User: The target is the flagellar protein FliT from a Pseudomonadota bacterium: MRGGINGTGDAEMGAEVLNLYESIADASARMLAAARRGDWDALIEAEKECARRVERLKAQRVDGPLGDEIDRRRRDIILTVLEHDAEIRELTQPWMARLEWLLNAAAAGRRVEQAYR

The starting minibinder is: MKKIKEYQKEIRKRLEEAAEEIENTEDPGDISSDEYIEALDLYVLDKKFELFKFKFLIDLAKRAKKVLKKAKKKGEDVDEELEEIEKALKAIKQ

Predicted structure:
């Protein structure tokens, strides 16, 4: 069982992992803020950053519980991200649905479709 | 098409299942790191597909606008269609 783990090293690893979860939530919050103001370039860039941070978390390969406090914080962070997901969808789905309708049903959609036949 | 739509629906279903399990687990210590990571992967993947589709639709609408402007110059009656596309594109850029 001697893994070379010291108390300081164990606490720092848990804090580093939690910081990654918090940084993911921050990028997710930036996605929501961009969606609220209709800034689609910012939303795309925030999603790319969020994805990069998730990849960094995966590379940590941390297994098992990290302690009661950190485990509670991780779940709270995930639940916050899921709240962002719900509001981003509410903000974006109407705009996508309108564009789809215009392109598929309206004369512009039929003209574009005909041009490619 | 249908298969792409079904793939996105599956991503949403799996994300919602993961979220429900995480939300309903009384002891957070019972949730593995893999479960948290899967939820985040599904979230990011869902957003990546949605934003790609949205960017594609915006690009198509801009192209359709150009086609309609050419048709208007030729005397075709496309004012209503052009106005609707302009309105949709403007609403996205608030």
């Amino acid at each position: 069982m001697r893994g070379g783990i010291n108390g300081t090293g164990d606490a720092e690893m848990g804090a580093e992992v939690l910081n990654l979860y918090e940084s993911i939530a921050d990028a997710s919050a930036r996605m929501l803020a961009a969606a609220r103001r209709g800034d689609w370039d910012a939303l795309i860039e925030a999603e790319k950053e969020c994805a990069r941070r998730v990849e960094r978390l995966k590379a940590q390969r941390v297994d098992g519980p990290l302690g009661d406090e950190i485990d509670r914080r991780r779940r709270d962070i995930i639940l916050t991200v899921l709240e962002h997901d719900a509001e981003i969808r509410e903000l974006t789905q109407p705009w996508m649905a309108r564009l789809e309708w215009l392109l598929n049903a309206a004369a512009a959609g039929r003209r574009v479709e005909q041009a490619y036949r | 098409m249908k298969k792409i739509k079904e793939y996105q629906k599956e991503i949403r279903k799996r994300l919602e299942e993961a979220a429900e399990e995480i939300e309903n687990t009384e002891d957070p210590g019972d949730i593995s790191s893999d479960e948290y990571i899967e939820a985040l992967d599904l979230y990011v993947l869902d957003k990546k597909f949605e934003l790609f589709k949205f960017k594609f639709l915006i690009d198509l609408a801009k192209r359709a606008k150009k086609v309609l402007k050419k048709a208007k110059k030729k005397g075709e009656d496309v004012d209503e269609e052009l106005e609707e596309i302009e309105k949709a594109l403007k609403a996205i850029k608030q």

All structures and effects here are computed predictions, untested by experiment. In the first trial, what happens with the binder mutations Leu40 to Gly and Ala61 to Glu?

Reply: The modelled interaction gets much weaker, so the starting design remains the parent. Leu40 nestles among the target's Tyr21, Ile24, Val54 and Ile78, whereas Gly only grazes Val54, and the binder shifts. Glu61 brings a charge near the target's Leu99 and Leu102. Emptying a hydrophobic pocket is a likely cause, though either mutation could contribute.

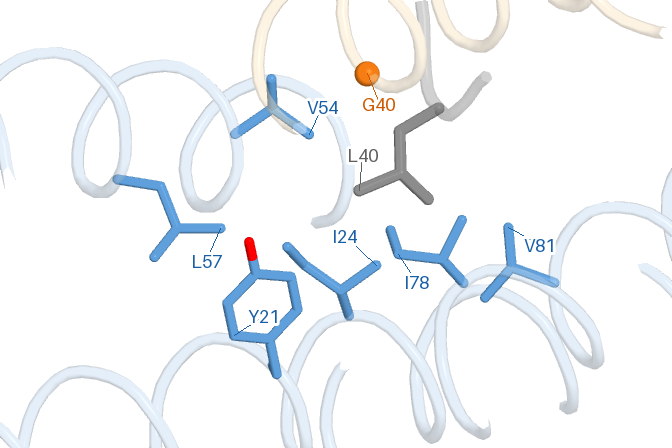
Leu40 to Gly, with the old side chain gray, the new residue orange and target residues, including Tyr21, Ile24, Val54 and Ile78, blue. Each close-up shows one of several predicted models, with close polar atoms joined by dashes; a bond that most other predictions lack is treated as absent in the text.

User: What about Glu76 to Ile with Glu81 to Met?

Reply: The pair is predicted to be neutral and is not kept. Position 76 trades a salt bridge with the target's Arg111 for contact with its Glu113, while position 81 moves from the target's Ala107 to Leu102 and Ala105. These exchanges may balance out.

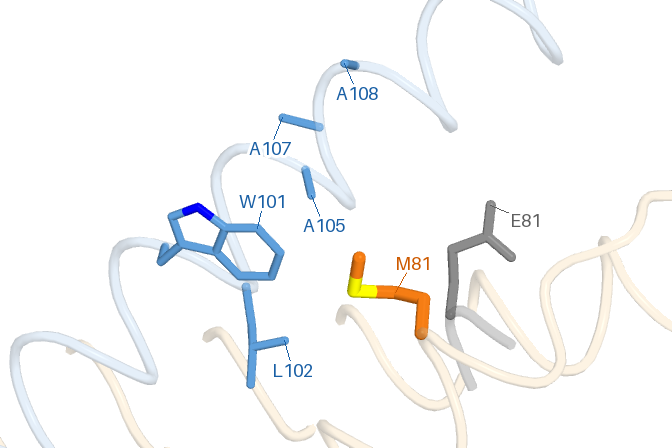
Glu81 to Met beside the target's Leu102, Ala105 and Ala107.

User: And Tyr36 to Phe with Lys47 to Thr?

Reply: Computed binding holds level, and the parent stays. Phe36 meets the same target residues, Tyr21, Arg74, Arg75 and Ile78, suggesting that the hydroxyl is dispensable. Thr47 loses the salt bridge to the target's Asp85 and touches its Met31. A new bridge from binder Asp46 to target Arg89 may compensate.

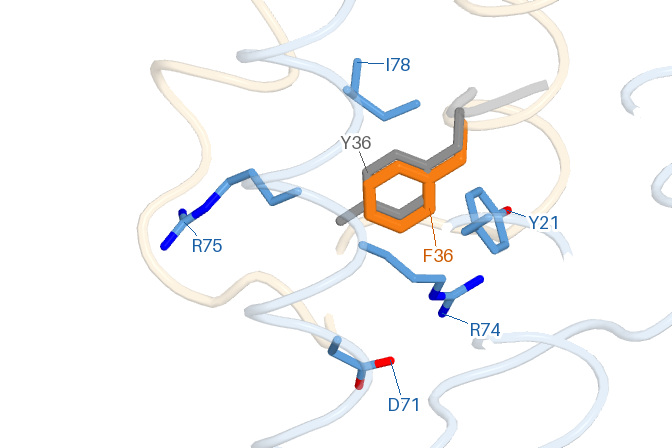
Tyr36 to Phe among the target's Tyr21, Arg74, Arg75 and Ile78.

User: How do Arg12 to Glu and Lys48 to Pro fare?

Reply: They are expected to hurt badly and are dropped. Both positions lose salt bridges, 12 with the target's Asp85 and 48 with its Glu47. Proline also lacks the backbone hydrogen that a helix needs, so it may distort the binder's central helix. The trial cannot separate that effect from the charge reversal.

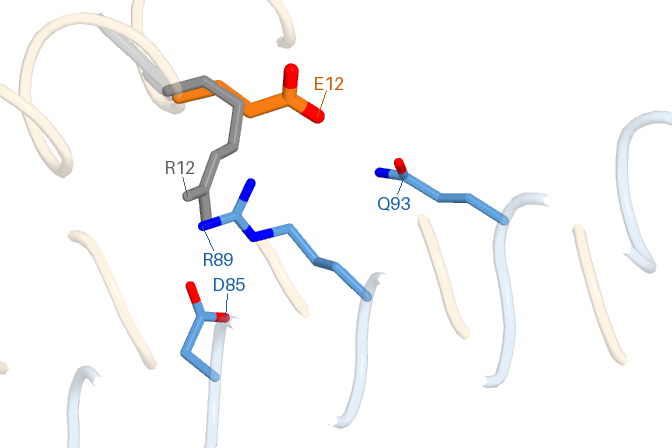
Arg12 to Glu near the target's Asp85, Arg89 and Gln93.

User: What do Leu40 to Ile and Ala61 to Ser do?

Reply: The modelled interaction is about as strong as before, so the parent is unchanged. Ile40 still reaches the target's Ile24, Val54 and Ile78, though not Tyr21. Ser61, like Ala, only brushes the target's Leu99 and Leu103. A bulky hydrophobic residue at 40 seems to suffice, even with different branching.

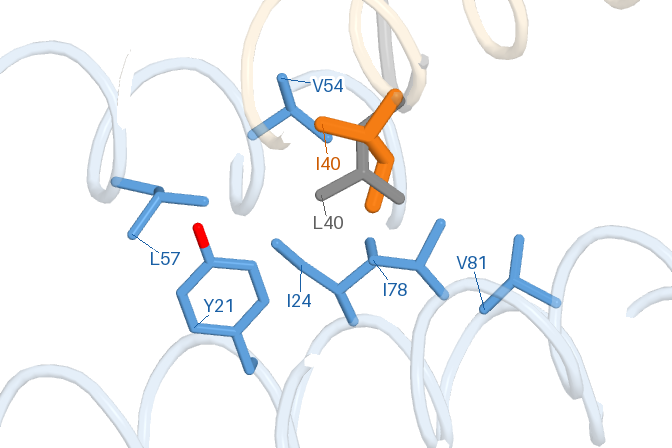
Leu40 to Ile among the target's Tyr21, Ile24, Val54 and Ile78.

User: What about Arg12 to Lys with Leu68 to Met?

Reply: These are predicted to be neutral, and neither is retained. Lys12 loses the bridge to the target's Asp85, and Met68 makes no lasting contact. That bridge therefore looks dispensable, although a new one between binder Lys53 and target Glu100 may mask its loss.

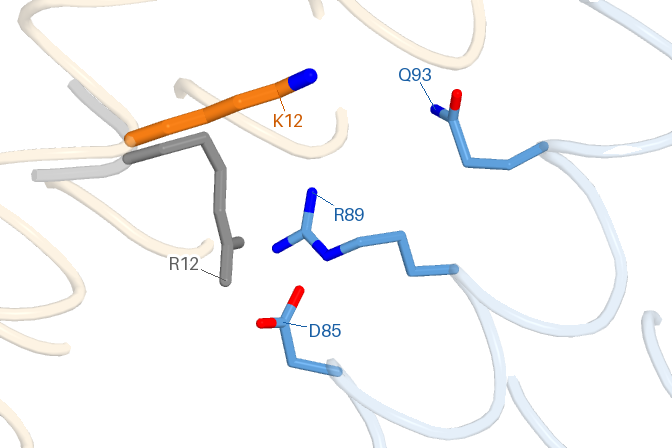
Arg12 to Lys near the target's Asp85, Arg89 and Gln93.

User: And Ser33 to Asn with Leu68 to Gln?

Reply: Computed binding hardly moves, leaving the parent in place. Asn33 reproduces the serine's hydrogen bonds to the target's Arg74 and the backbone of its Val62, so either small polar residue appears to serve. Gln68 stays at the fringe, skimming the target's Ala106.

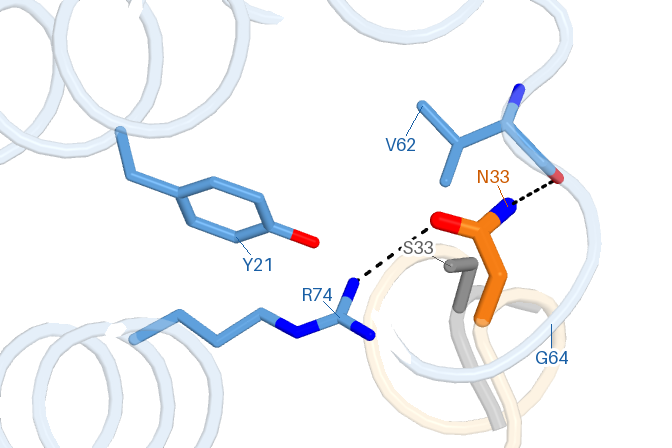
Ser33 to Asn beside the target's Val62 and Arg74.

User: What comes of Leu51 to Met and Leu60 to Phe?

Reply: They are expected neither to help nor to hurt, and are set aside. Met51 covers the same target patch as Leu: Leu43, Ile44 and Glu47. Phe60 keeps the target's Leu103 and adds Val112, but some contacts elsewhere are lost, and the extra bulk brings no evident advantage.

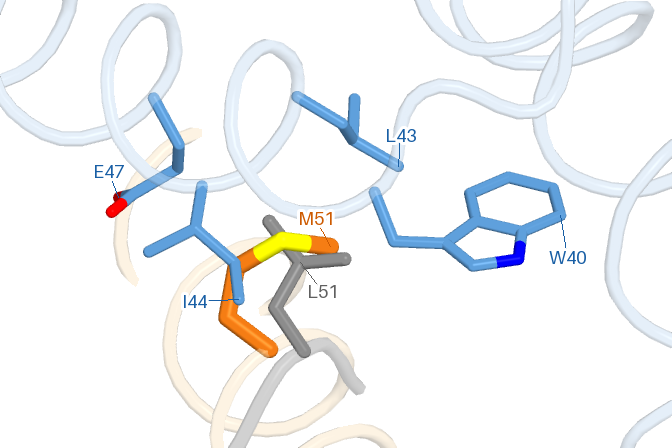
Leu51 to Met against the target's Leu43, Ile44 and Glu47.

User: How about Glu50 to Asn with Leu68 to Ser?

Reply: Predicted binding is much the same, so the parent stays. Asn50 gives up a hydrogen bond to the target's Gln93, and Ser68 loses the leucine's faint contacts. Neither interaction seems essential.

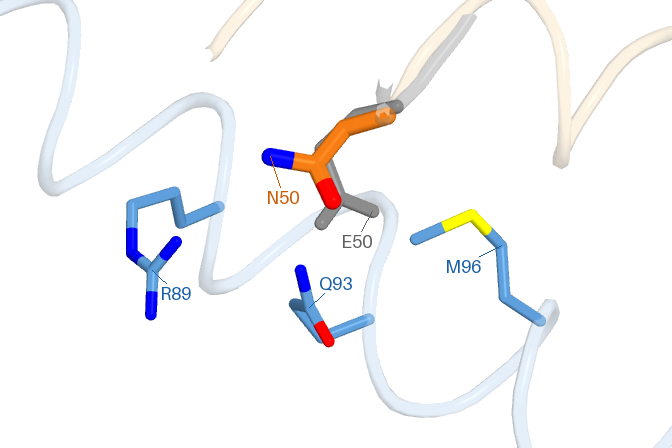
Glu50 to Asn near the target's Arg89, Gln93 and Met96.

User: What happens with Pro28 to Ala and Ala61 to Val?

Reply: This design is predicted to bind more tightly and becomes the parent. Ala28 keeps the proline's contacts with the target's Asp71, Arg72 and Arg75. Val61 settles against the target's Leu99 and Leu103, which Ala scarcely reaches, and binder Lys5 gains a salt bridge to target Glu100. Better filling of that hydrophobic patch is a plausible reason, but a contribution from the loop at 28 cannot be excluded.

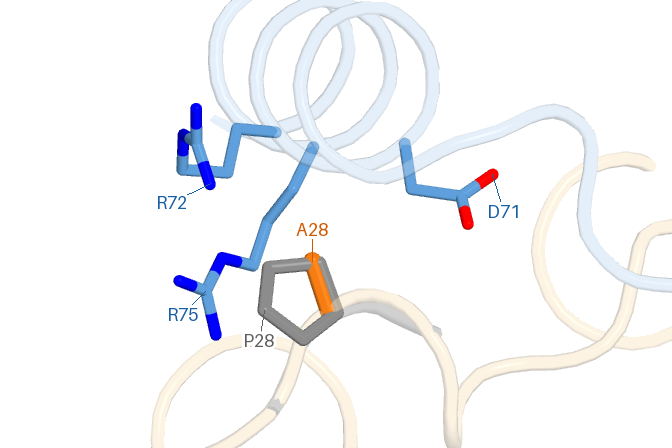
Pro28 to Ala beside the target's Asp71, Arg72 and Arg75.

User: On that parent, what do Ser33 to Val and Tyr36 to Leu do?

Reply: The predicted effect is neutral, and they are not carried forward. Val33 replaces the serine's hydrogen bonds with contacts to the target's Arg61 and Asp63. Leu36 keeps the target's Tyr21 and Arg74 but loses Arg75 and Ile78. A new salt bridge from binder Asp34 to target Arg61 may offset these losses.

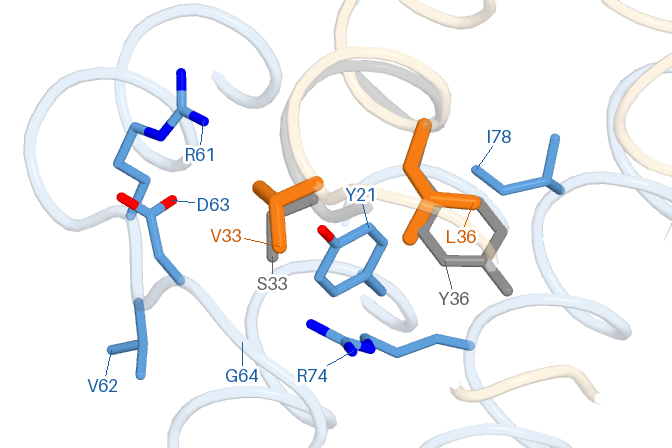
Ser33 to Val and Tyr36 to Leu with the target's Tyr21, Arg61, Asp63 and Arg74.

User: And Ala88 to Thr with Ile92 to Leu?

Reply: Computed binding goes up, and both mutations pass into the parent. Ala88 makes only glancing contact, whereas Thr rests against the target's Trp95 and Leu102 and hydrogen bonds to its Arg98. With a methyl and a hydroxyl, threonine seems suited to this mixed surface. Leu92 meets the same target residues as Ile, namely Trp40, Trp95 and Leu99, but may fit them differently, so neither mutation can take sole credit.

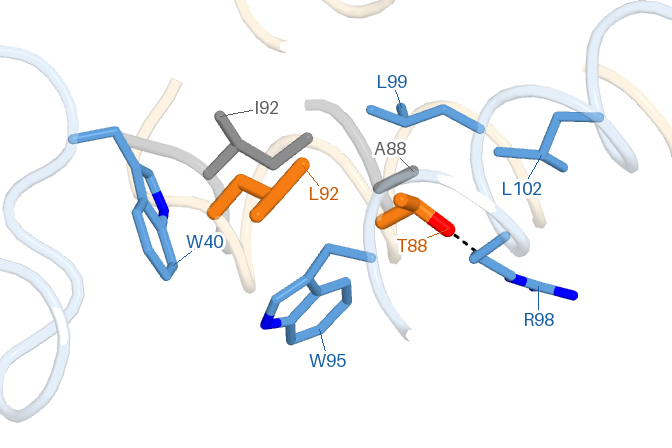
Ala88 to Thr and Ile92 to Leu with the target's Trp40, Trp95, Arg98, Leu99 and Leu102.

User: What about Ile37 to Val with Glu80 to Asp?

Reply: The modelled interaction is essentially unchanged, so the parent stands. The shorter Val37 still lies against the target's Leu57 and Lys58, and position 80 has no persistent contact with either acidic side chain.

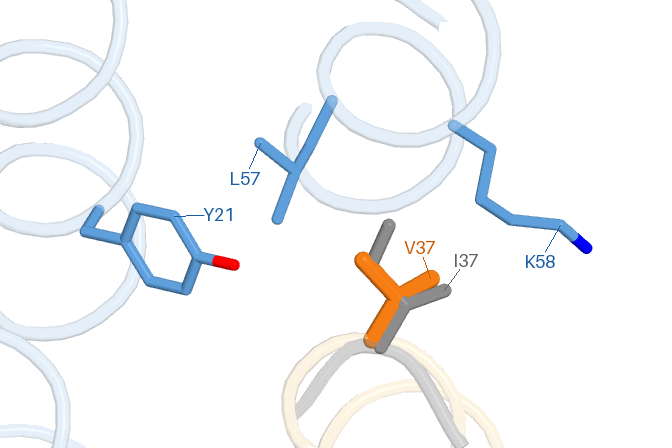
Ile37 to Val beside the target's Tyr21, Leu57 and Lys58.

User: How do Glu26 to Tyr and Ile85 to Gln fare?

Reply: They are predicted to be strongly deleterious and are discarded. In the parent, the backbone of Glu26 hydrogen bonds to the target's Arg75, and Ile85 leans on its Leu102. The variant cannot be placed reliably on the target, so there are no new contacts to explain the result. A polar Gln might spoil hydrophobic packing, or Tyr might disturb the loop.

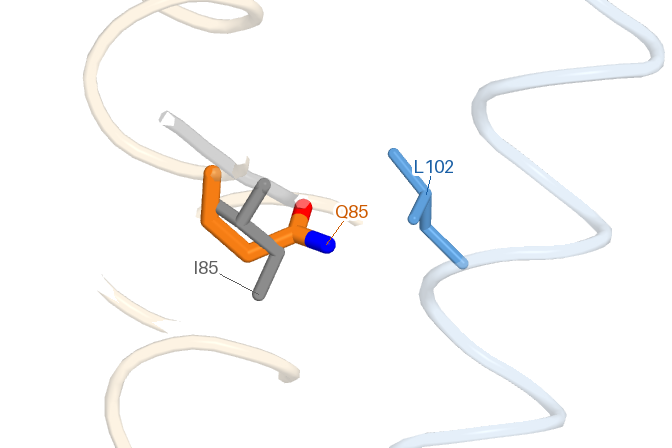
Ile85 to Gln near the target's Leu102, with the variant overlaid on the parent's pose.

User: What do Gly29 to Asn and Glu81 to Leu do?

Reply: No real change in binding is expected, and the parent is retained. Asn29 forms a hydrogen bond to the target's Asp68, and Leu81 reaches its Ala105 and Ala106, where the old residues make little or no contact. These additions may be too peripheral to matter.

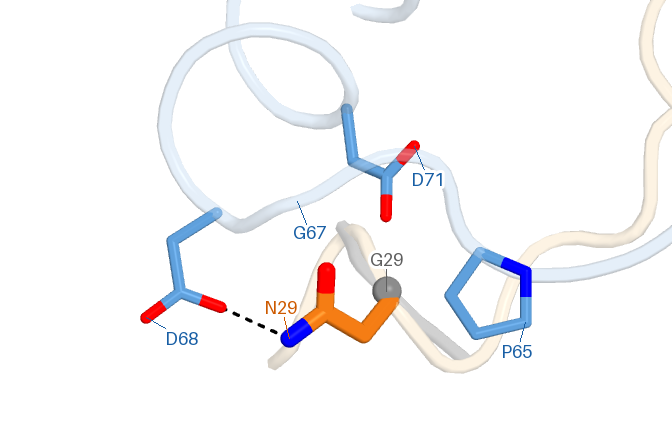
Gly29 to Asn near the target's Pro65, Asp68 and Asp71.

User: And Ala64 to Leu with Glu84 to Ala?

Reply: Computed binding stays about level, so neither is kept. Position 64 goes from brushing the target's Leu103 to resting on its Ala106, while Ala84 loses the salt bridge to its Arg98. The gain and loss may cancel, or both may be minor.

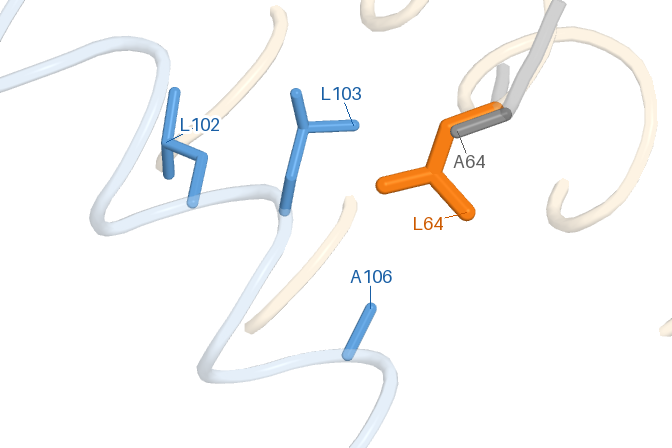
Ala64 to Leu beside the target's Leu102, Leu103 and Ala106.

User: Which design comes out best overall?

Reply: The one carrying Pro28 to Ala, Ala61 to Val, Ala88 to Thr and Ile92 to Leu, which is predicted to bind more tightly than the start: MKKIKEYQKEIRKRLEEAAEEIENTEDAGDISSDEYIEALDLYVLDKKFELFKFKFLIDLVKRAKKVLKKAKKKGEDVDEELEEIEKTLKALKQ

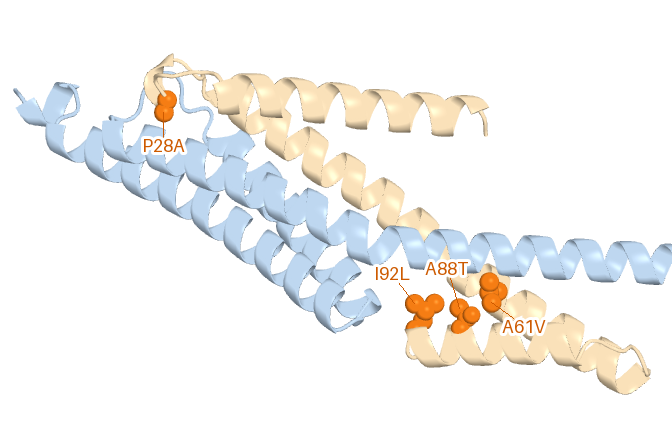
The whole final complex, with the target pale blue, the binder pale orange and side chains that differ from the start as orange spheres.

User: What does this target want from a binder?

Reply: The predictions favor a long central helix with a well-filled hydrophobic face. At one end, binder position 40 suits Leu or Ile against the target's Ile24, Val54 and Ile78, with Tyr, Phe or Leu nearby at 36. Midway, Leu or Met at 51 covers the target's Leu43 and Ile44. The binder's Tyr43, Phe54 and Leu57 also make broad contacts, though no trial varies them.

Both predicted gains include a small alanine growing into a branched residue beside the target helix that runs through Trp95 and Leu103. The favored set there is Val at 61 against leucines, Thr at 88 where an arginine offers a hydrogen bond, and Leu at 92 against tryptophans, along with Ala at 28 in the distant loop. Because these arrive in pairs, their individual shares are uncertain.

Binder positions 33, 50, 68, 76 and 81 look tolerant, and several salt bridges seem replaceable. The predictions argue against Gly at 40 with Glu at 61, Glu at 12 with Pro at 48, and Tyr at 26 with Gln at 85. The likely lessons are to avoid emptying a hydrophobic pocket, placing proline within the central helix, or putting long polar side chains against the target's leucines.